# Side-chain changes in a minibinder for rat MAdCAM-1

The target is an Ig-like domain of rat mucosal addressin cell adhesion molecule 1.

Target sequence: PSTPLSSEGPCYPEIHQNPEADWELLCEASCGSGVTVHWTLAPGDLAAYHKREAGAQAWLSVLPLGPIPEGWFQCRMDPGGQVTSLYVTG

Starting binder: SSKLPKKVSPEAVREALRLARRLRREGKSFLEVAKAAAVIMPRAVIEASGRLIIGPDLNDERAMRRMLRENFAEYMPEVVEELLRQ

Modelled complex:
Amino acid sequence: PSTPLSSEGPCYPEIHQNPEADWELLCEASCGSGVTVHWTLAPGDLAAYHKREAGAQAWLSVLPLGPIPEGWFQCRMDPGGQVTSLYVTG
Amino acid sequence: SSKLPKKVSPEAVREALRLARRLRREGKSFLEVAKAAAVIMPRAVIEASGRLIIGPDLNDERAMRRMLRENFAEYMPEVVEELLRQ
């Protein structure tokens, strides 16, 4: 199976904490074309978070303006199923 | 002199060991025990080192074993040894 737009190795999503916006996490897959990313794990109940997903980017926040809680966050890229997790401190 | 601390809290080590041993006695799987310890261990290592802890799919047992060896054994060898024990 080929990786049509990647030039090397599997593409993994990256999780970023915005240094200017501690209420929001971004999951992003900058490699590959036509991929989507999805949040799959967050502290507590993932359903309690505000999620916005747009293709290769997905945002996660706690409303109204609280900081992201401490714990493990996990994001998956599809197709491919590559997963990245990040431990976020409080 | 508030540079990165070099040592992990001994209380964090003891708490993680107690938890791992208890869950193993209860018959929990490796992943169940590792995920429970994953609340205590990353915070303690981040406090000691200042490093980000990037991990794999937390349901992937092989990747989790590798993460424990590569990211945690330097700081919490007793806990990693207990978690990886058969």

All structures were computed, and every statement about binding is a prediction from a modeled interface, not a measurement.

## P42D and D57F

The first variant changed binder P to D at position 42 and D to F at 57. P42, in helix 2, had packed against target W72 and Y87, and loop residue D57 against target V83. Under these changes, predicted binding was much worse, and no reliable pose emerged. A charge beside aromatic rings may have been costly.

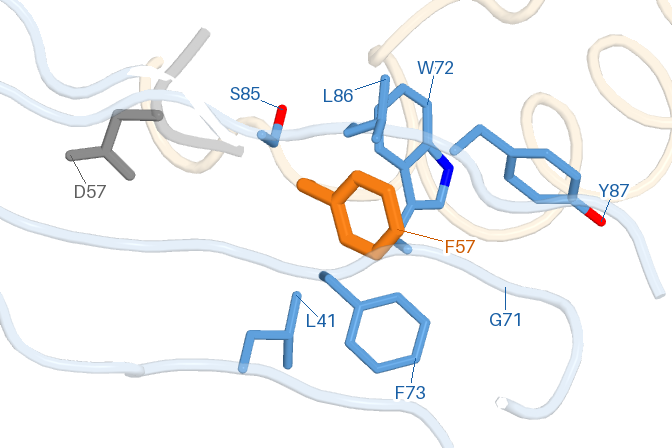
D57F on the earlier pose near target W72, S85 and Y87, with the old side chain gray, the new orange and target residues blue. Only one of the repeated predictions is pictured each time, with dashes for its possible hydrogen bonds; some don't hold up in repeat predictions, and the text doesn't count them.

## P42K, I53D and D57N

Next came P to K at position 42, I to D at 53 and D to N at 57. Loop residue I53 had touched target W72 and made a backbone hydrogen bond with target Y87. The substitutions greatly reduced predicted affinity and left the pose uncertain. Again, charges had replaced nonpolar neighbors of W72.

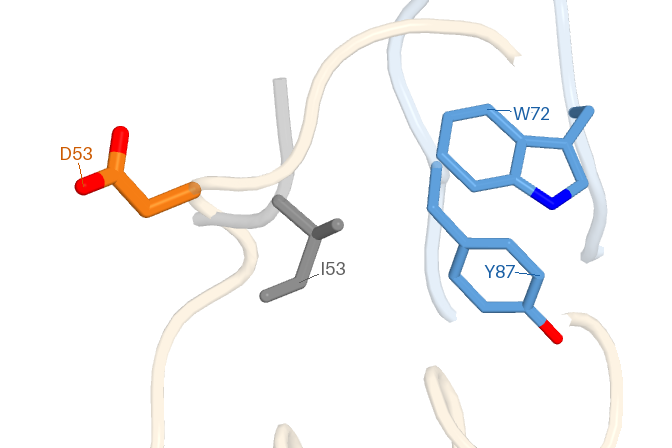
I53D laid onto the earlier pose, with target W72 and Y87.

## P42T, I53W and G55F

This variant made P to T at position 42, I to W at 53 and G to F at 55. The backbone of G55 had hydrogen-bonded to target S85. Computed affinity turned out far lower, with no dependable pose. The added rings may have crowded the loop's pairing with the target strand.

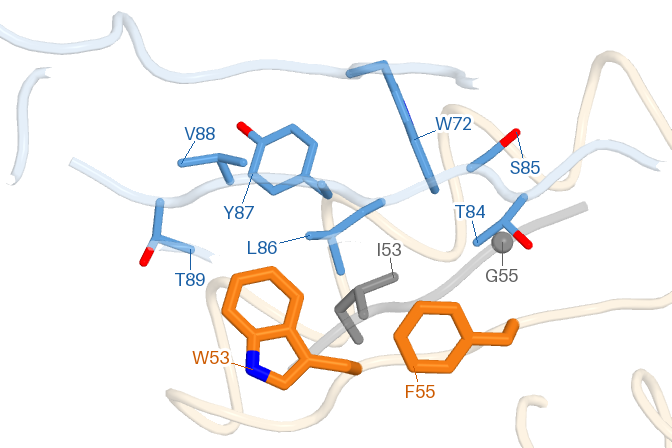
I53W and G55F near target W72 and T84 to T89.

## P42V, I54Q and D57H

The changes were P to V at position 42, I to Q at 54 and D to H at 57. Loop residue I54 had only grazed target T84, S85 and L86. Together they probably left the binder holding far less tightly, according to the model. Without a credible pose, the cause stayed unclear.

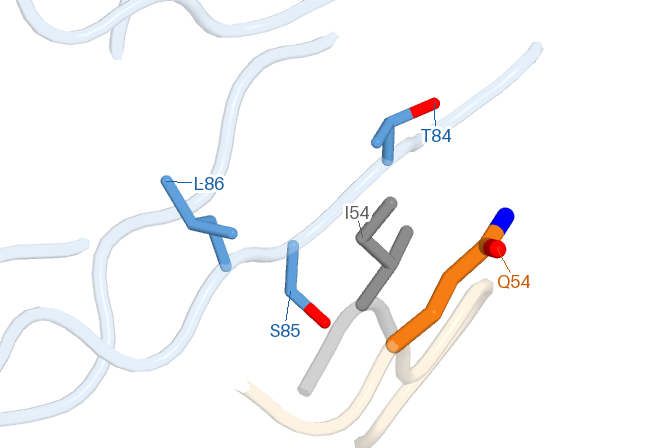
I54Q laid onto the earlier pose, with target T84, S85 and L86.

## R43K, I54E and D57F

Here R went to K at position 43, I to E at 54 and D to F at 57. R43, in helix 2, had formed a salt bridge with target E70. These changes yielded a much looser predicted binder with no settled pose. Keeping a positive charge at 43 was not enough in this combination.

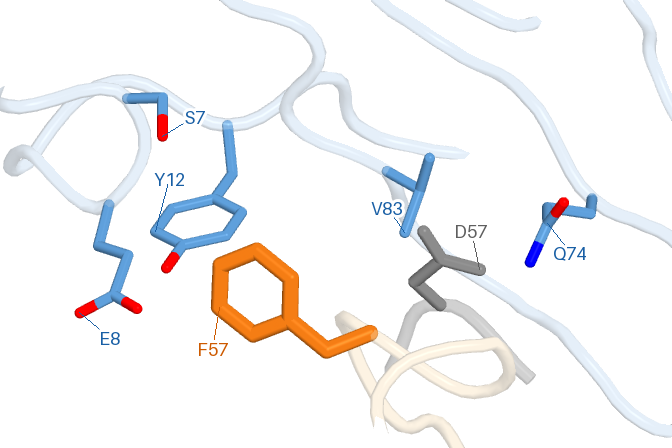
D57F with target Y12, Q74 and V83.

## V39E, R43W and L58A

This variant changed V to E at position 39, R to W at 43 and L to A at 58. V39, in helix 2, had brushed target Y87. Loop residue L58 had packed on target W72 and S85, its backbone bonding to Q74. Predicted binding dropped sharply, and the binder could not be placed reliably. Losing both the salt bridge and leucine's packing was a plausible cause.

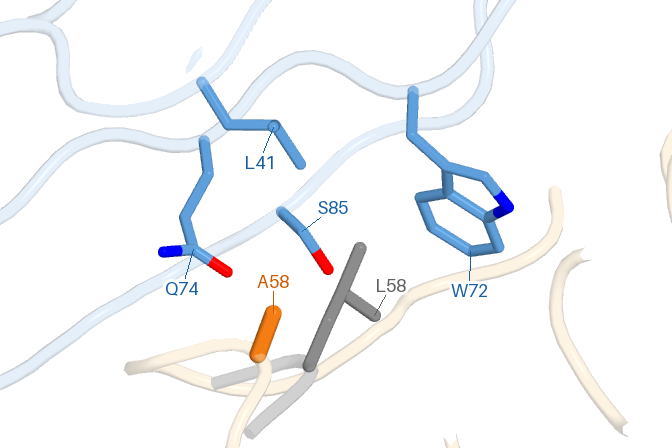
L58A laid onto the earlier pose, with target L41, W72, Q74 and S85.

## L19E, V39A and I54Q

The changes were L to E at position 19, V to A at 39 and I to Q at 54. L19, in helix 1, had no lasting target contact, and the other two touched only lightly. Under this set, modeled binding was better, and the variant became the current lead.

Q54 now packed on target T84, while A39 grazed W72 and Y87. Glutamine may have suited the polar threonine, although it had also appeared in a losing variant and could not be credited alone.

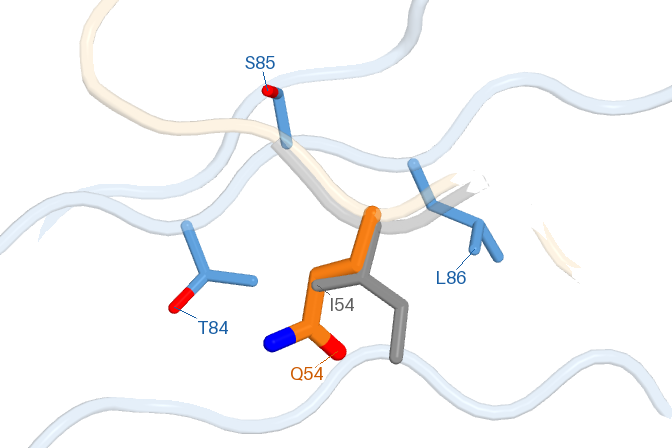
I54Q with target T84, S85 and L86.

## P42V, R43H and Q54L

The current lead received P to V at position 42, R to H at 43 and Q to L at 54, altering its contacts with target W72, Y87, E70 and T84. The substitutions strongly reduced predicted affinity, leaving no trustworthy pose. Histidine, shorter and mostly neutral, was probably a poor partner for E70.

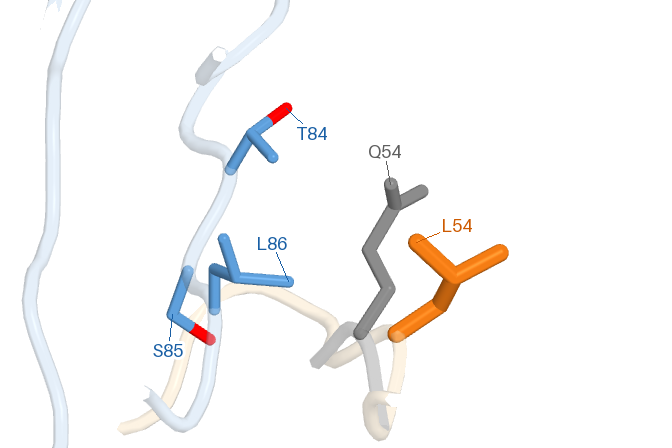
Q54L laid onto the earlier pose, with target T84, S85 and L86.

## L52M, R62E and M67F

This variant made L to M at position 52, R to E at 62 and M to F at 67. Loop residue L52 had skimmed target L86. In helix 3, R62 had no steady contact and M67 packed on target W72. Computed affinity turned out far lower.

F67 still met W72, and M52 only brushed Y87. Binder I53 lost its W72 contact, and Q54 traded packing on T84 for a hydrogen bond. These modest shifts did not clearly explain the loss.

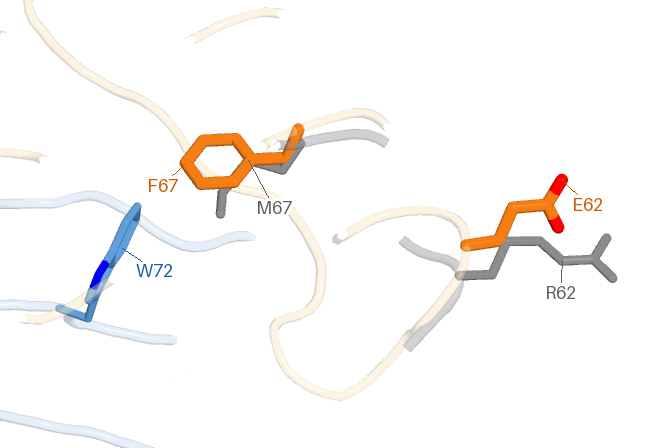
M67F and R62E, with target W72.

## A38L, I53K and Q54L

Here A went to L at position 38, I to K at 53 and Q to L at 54. A38, in helix 2, had packed and hydrogen-bonded against target W72, while I53 and Q54 lay along the strand bearing Y87 and T84. The model suggested a far weaker hold and gave no reliable pose. Leucine may have been too large so near W72.

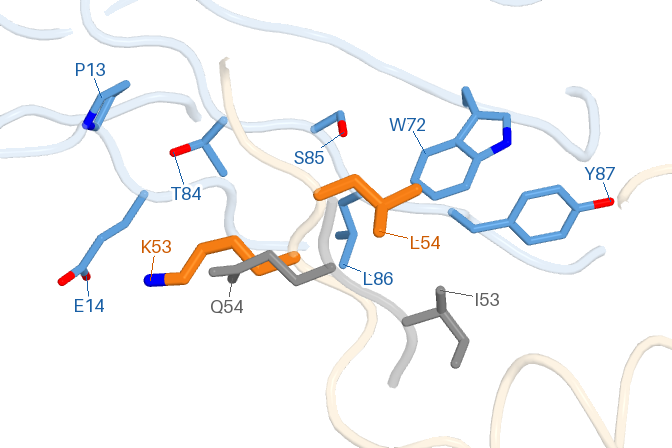
I53K and Q54L laid onto the earlier pose, near target W72, T84 and Y87.

## P42F, G55Y and D57I

The changes were P to F at position 42, G to Y at 55 and D to I at 57, replacing the partners of target W72, Y87, S85 and V83. They yielded a much looser predicted binder whose pose was uncertain. Bulky rings at such close contacts probably did not fit.

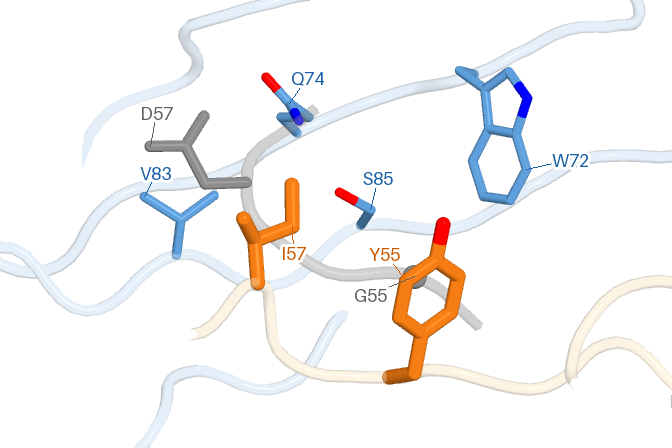
G55Y and D57I with target W72, Q74, V83 and S85.

## P42A, L52M and F72Y

This variant changed P to A at position 42, L to M at 52 and F to Y at 72. P42 had rested on target W72 and Y87, L52 had skimmed L86, and the binder's own F72, in helix 3, had no steady contact. Predicted binding rose, making this the current lead.

M52 packed on target Q17, L86 and V88. A42 kept Y87, binder K35 gained packing on W72, and A39 settled on both rings. Binder I53 lost its W72 contact and Y87 bond, and A38 its W72 bond. Alanine may have let helix 2 reseat. Since M52 had not reached this patch earlier, its fit apparently depended on the accompanying changes.

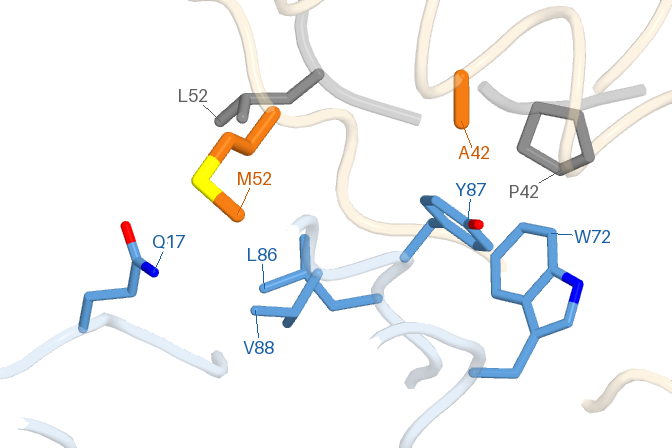
L52M and P42A with target Q17, W72, L86, Y87 and V88.

## K35R, A42V and L58K

Next came K to R at position 35, A to V at 42 and L to K at 58. K35, in helix 2, had packed and hydrogen-bonded against target W72. A42 had touched Y87, and L58 had touched W72, Q74 and S85. Under these changes, predicted binding was much worse.

The pose shifted: R35 lost steady contact, V42 moved to W72 and K58 to target Y12. Binder A38 and A39 came off the rings, suggesting that valine's bulk or lysine's charge had unseated the helix.

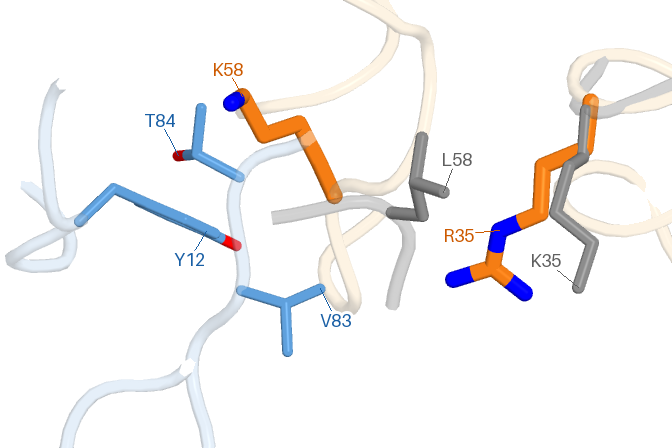
L58K and K35R near target Y12, V83 and T84, with the old binder laid onto the new pose.

## K28A and M67F

The changes were K to A at loop position 28 and M to F at 67. In the current lead, neither residue touched the target steadily. The substitutions enhanced predicted affinity, and both were carried forward.

Neither new residue made a lasting contact, and G55 lost a hydrogen bond to target S85 while keeping its backbone pairing. The contacts did not explain the gain.

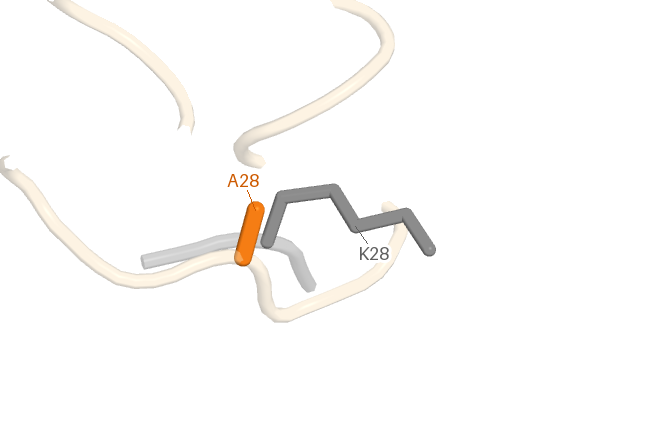
K28A, with no target residue near enough to draw.

## M52W, I53V and D57N

This variant made M to W at position 52, I to V at 53 and D to N at 57. M52 had covered target Q17, L86 and V88, I53 had grazed S85 and L86, and D57 had touched V83. Computed affinity turned out far lower.

W52 additionally reached target L25, V53 paired with the Y87 backbone, and N57 kept V83. However, binder A38 lost W72, and Q54 lost its contacts with target E14 and I15. Tryptophan may have displaced the loop.

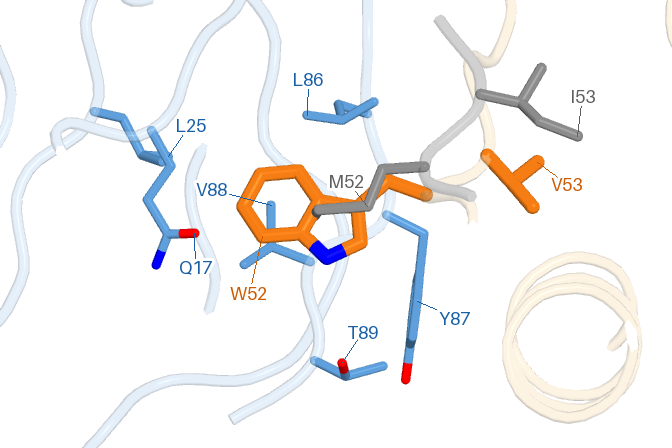
M52W and I53V with target Q17, L25 and L86 to T89.

## R43S and G55L

Here R went to S at position 43 and G to L at 55. R43 had bridged to target E70 and packed on T89, while G55 paired with S85. The changes probably left the binder holding far less tightly, by the model's estimate.

S43 only brushed T89, and the salt bridge was gone. L55 kept the pairing and touched W72, but binder A42 lost Y87 and M52 lost V88. Lost charge, crowding or both could have been responsible.

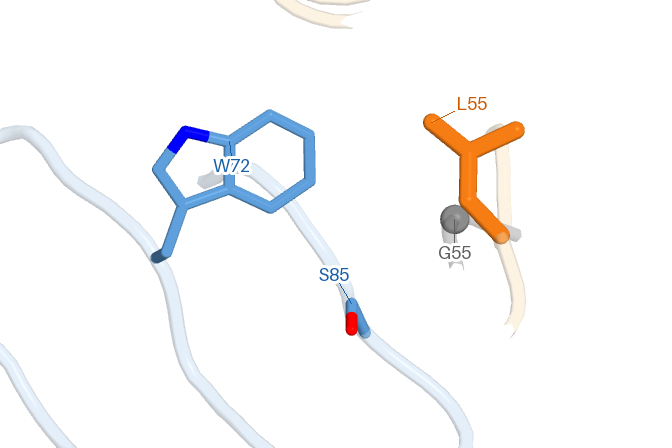
G55L with target W72 and S85.

## I46V and L58F

The changes were I to V at position 46 and L to F at 58. I46, in helix 2, had packed on target T89, and L58 had held W72, S85 and Q74. They yielded a much looser predicted binder.

V46 kept T89, and F58 added packing on target L41 and Q74. Elsewhere, binder R43 lost T89, M52 lost V88 and Q54 lost E14. The larger ring may have tilted the binder despite its extra contacts.

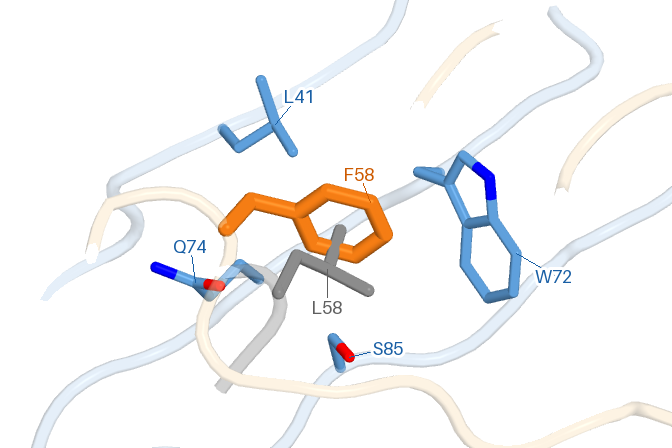
L58F with target L41, W72, Q74 and S85.

## The best design and what the target wants

The best design was the lead produced by K28A and M67F, which also carried L19E, V39A, I54Q, P42A, L52M and F72Y. Its predicted binding was far better than the starting binder's, with a confidently modeled interface.

Final binder: SSKLPKKVSPEAVREALREARRLRREGASFLEVAKAAAAIMARAVIEASGRMIQGPDLNDERAMRRFLRENYAEYMPEVVEELLRQ

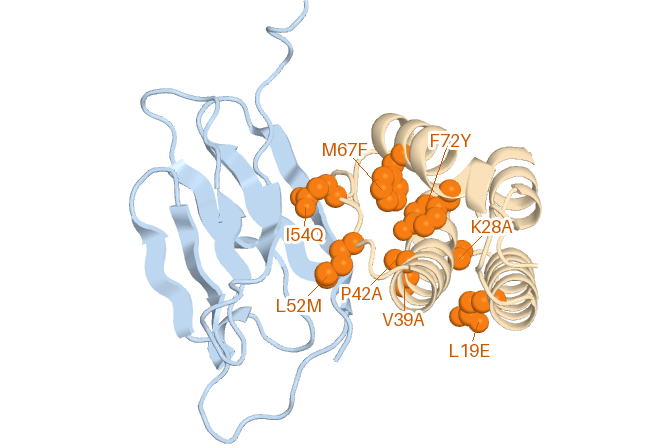
The final complex, with the target pale blue, the binder pale orange and changed side chains as orange spheres.

The predictions favored small alanines at binder positions 38, 39 and 42 against target W72 and Y87, with K35 and L58 also packing on W72. They favored R43 opposite target E70 and I46 against T89. Along the binder loop, they favored flexible M52 over target Q17, L86 and V88, polar Q54 near E14, I15 and T84, G55 and P56 with backbones bonded to S85, and D57 beside V83.

Designs were predicted to fare poorly with bulk or charge at 42, large side chains at 55, or replacements at 43, 53, 57 and 58. Because changes always came in groups, these preferences remained inferences, and extra contacts at one position did not guarantee better predicted binding.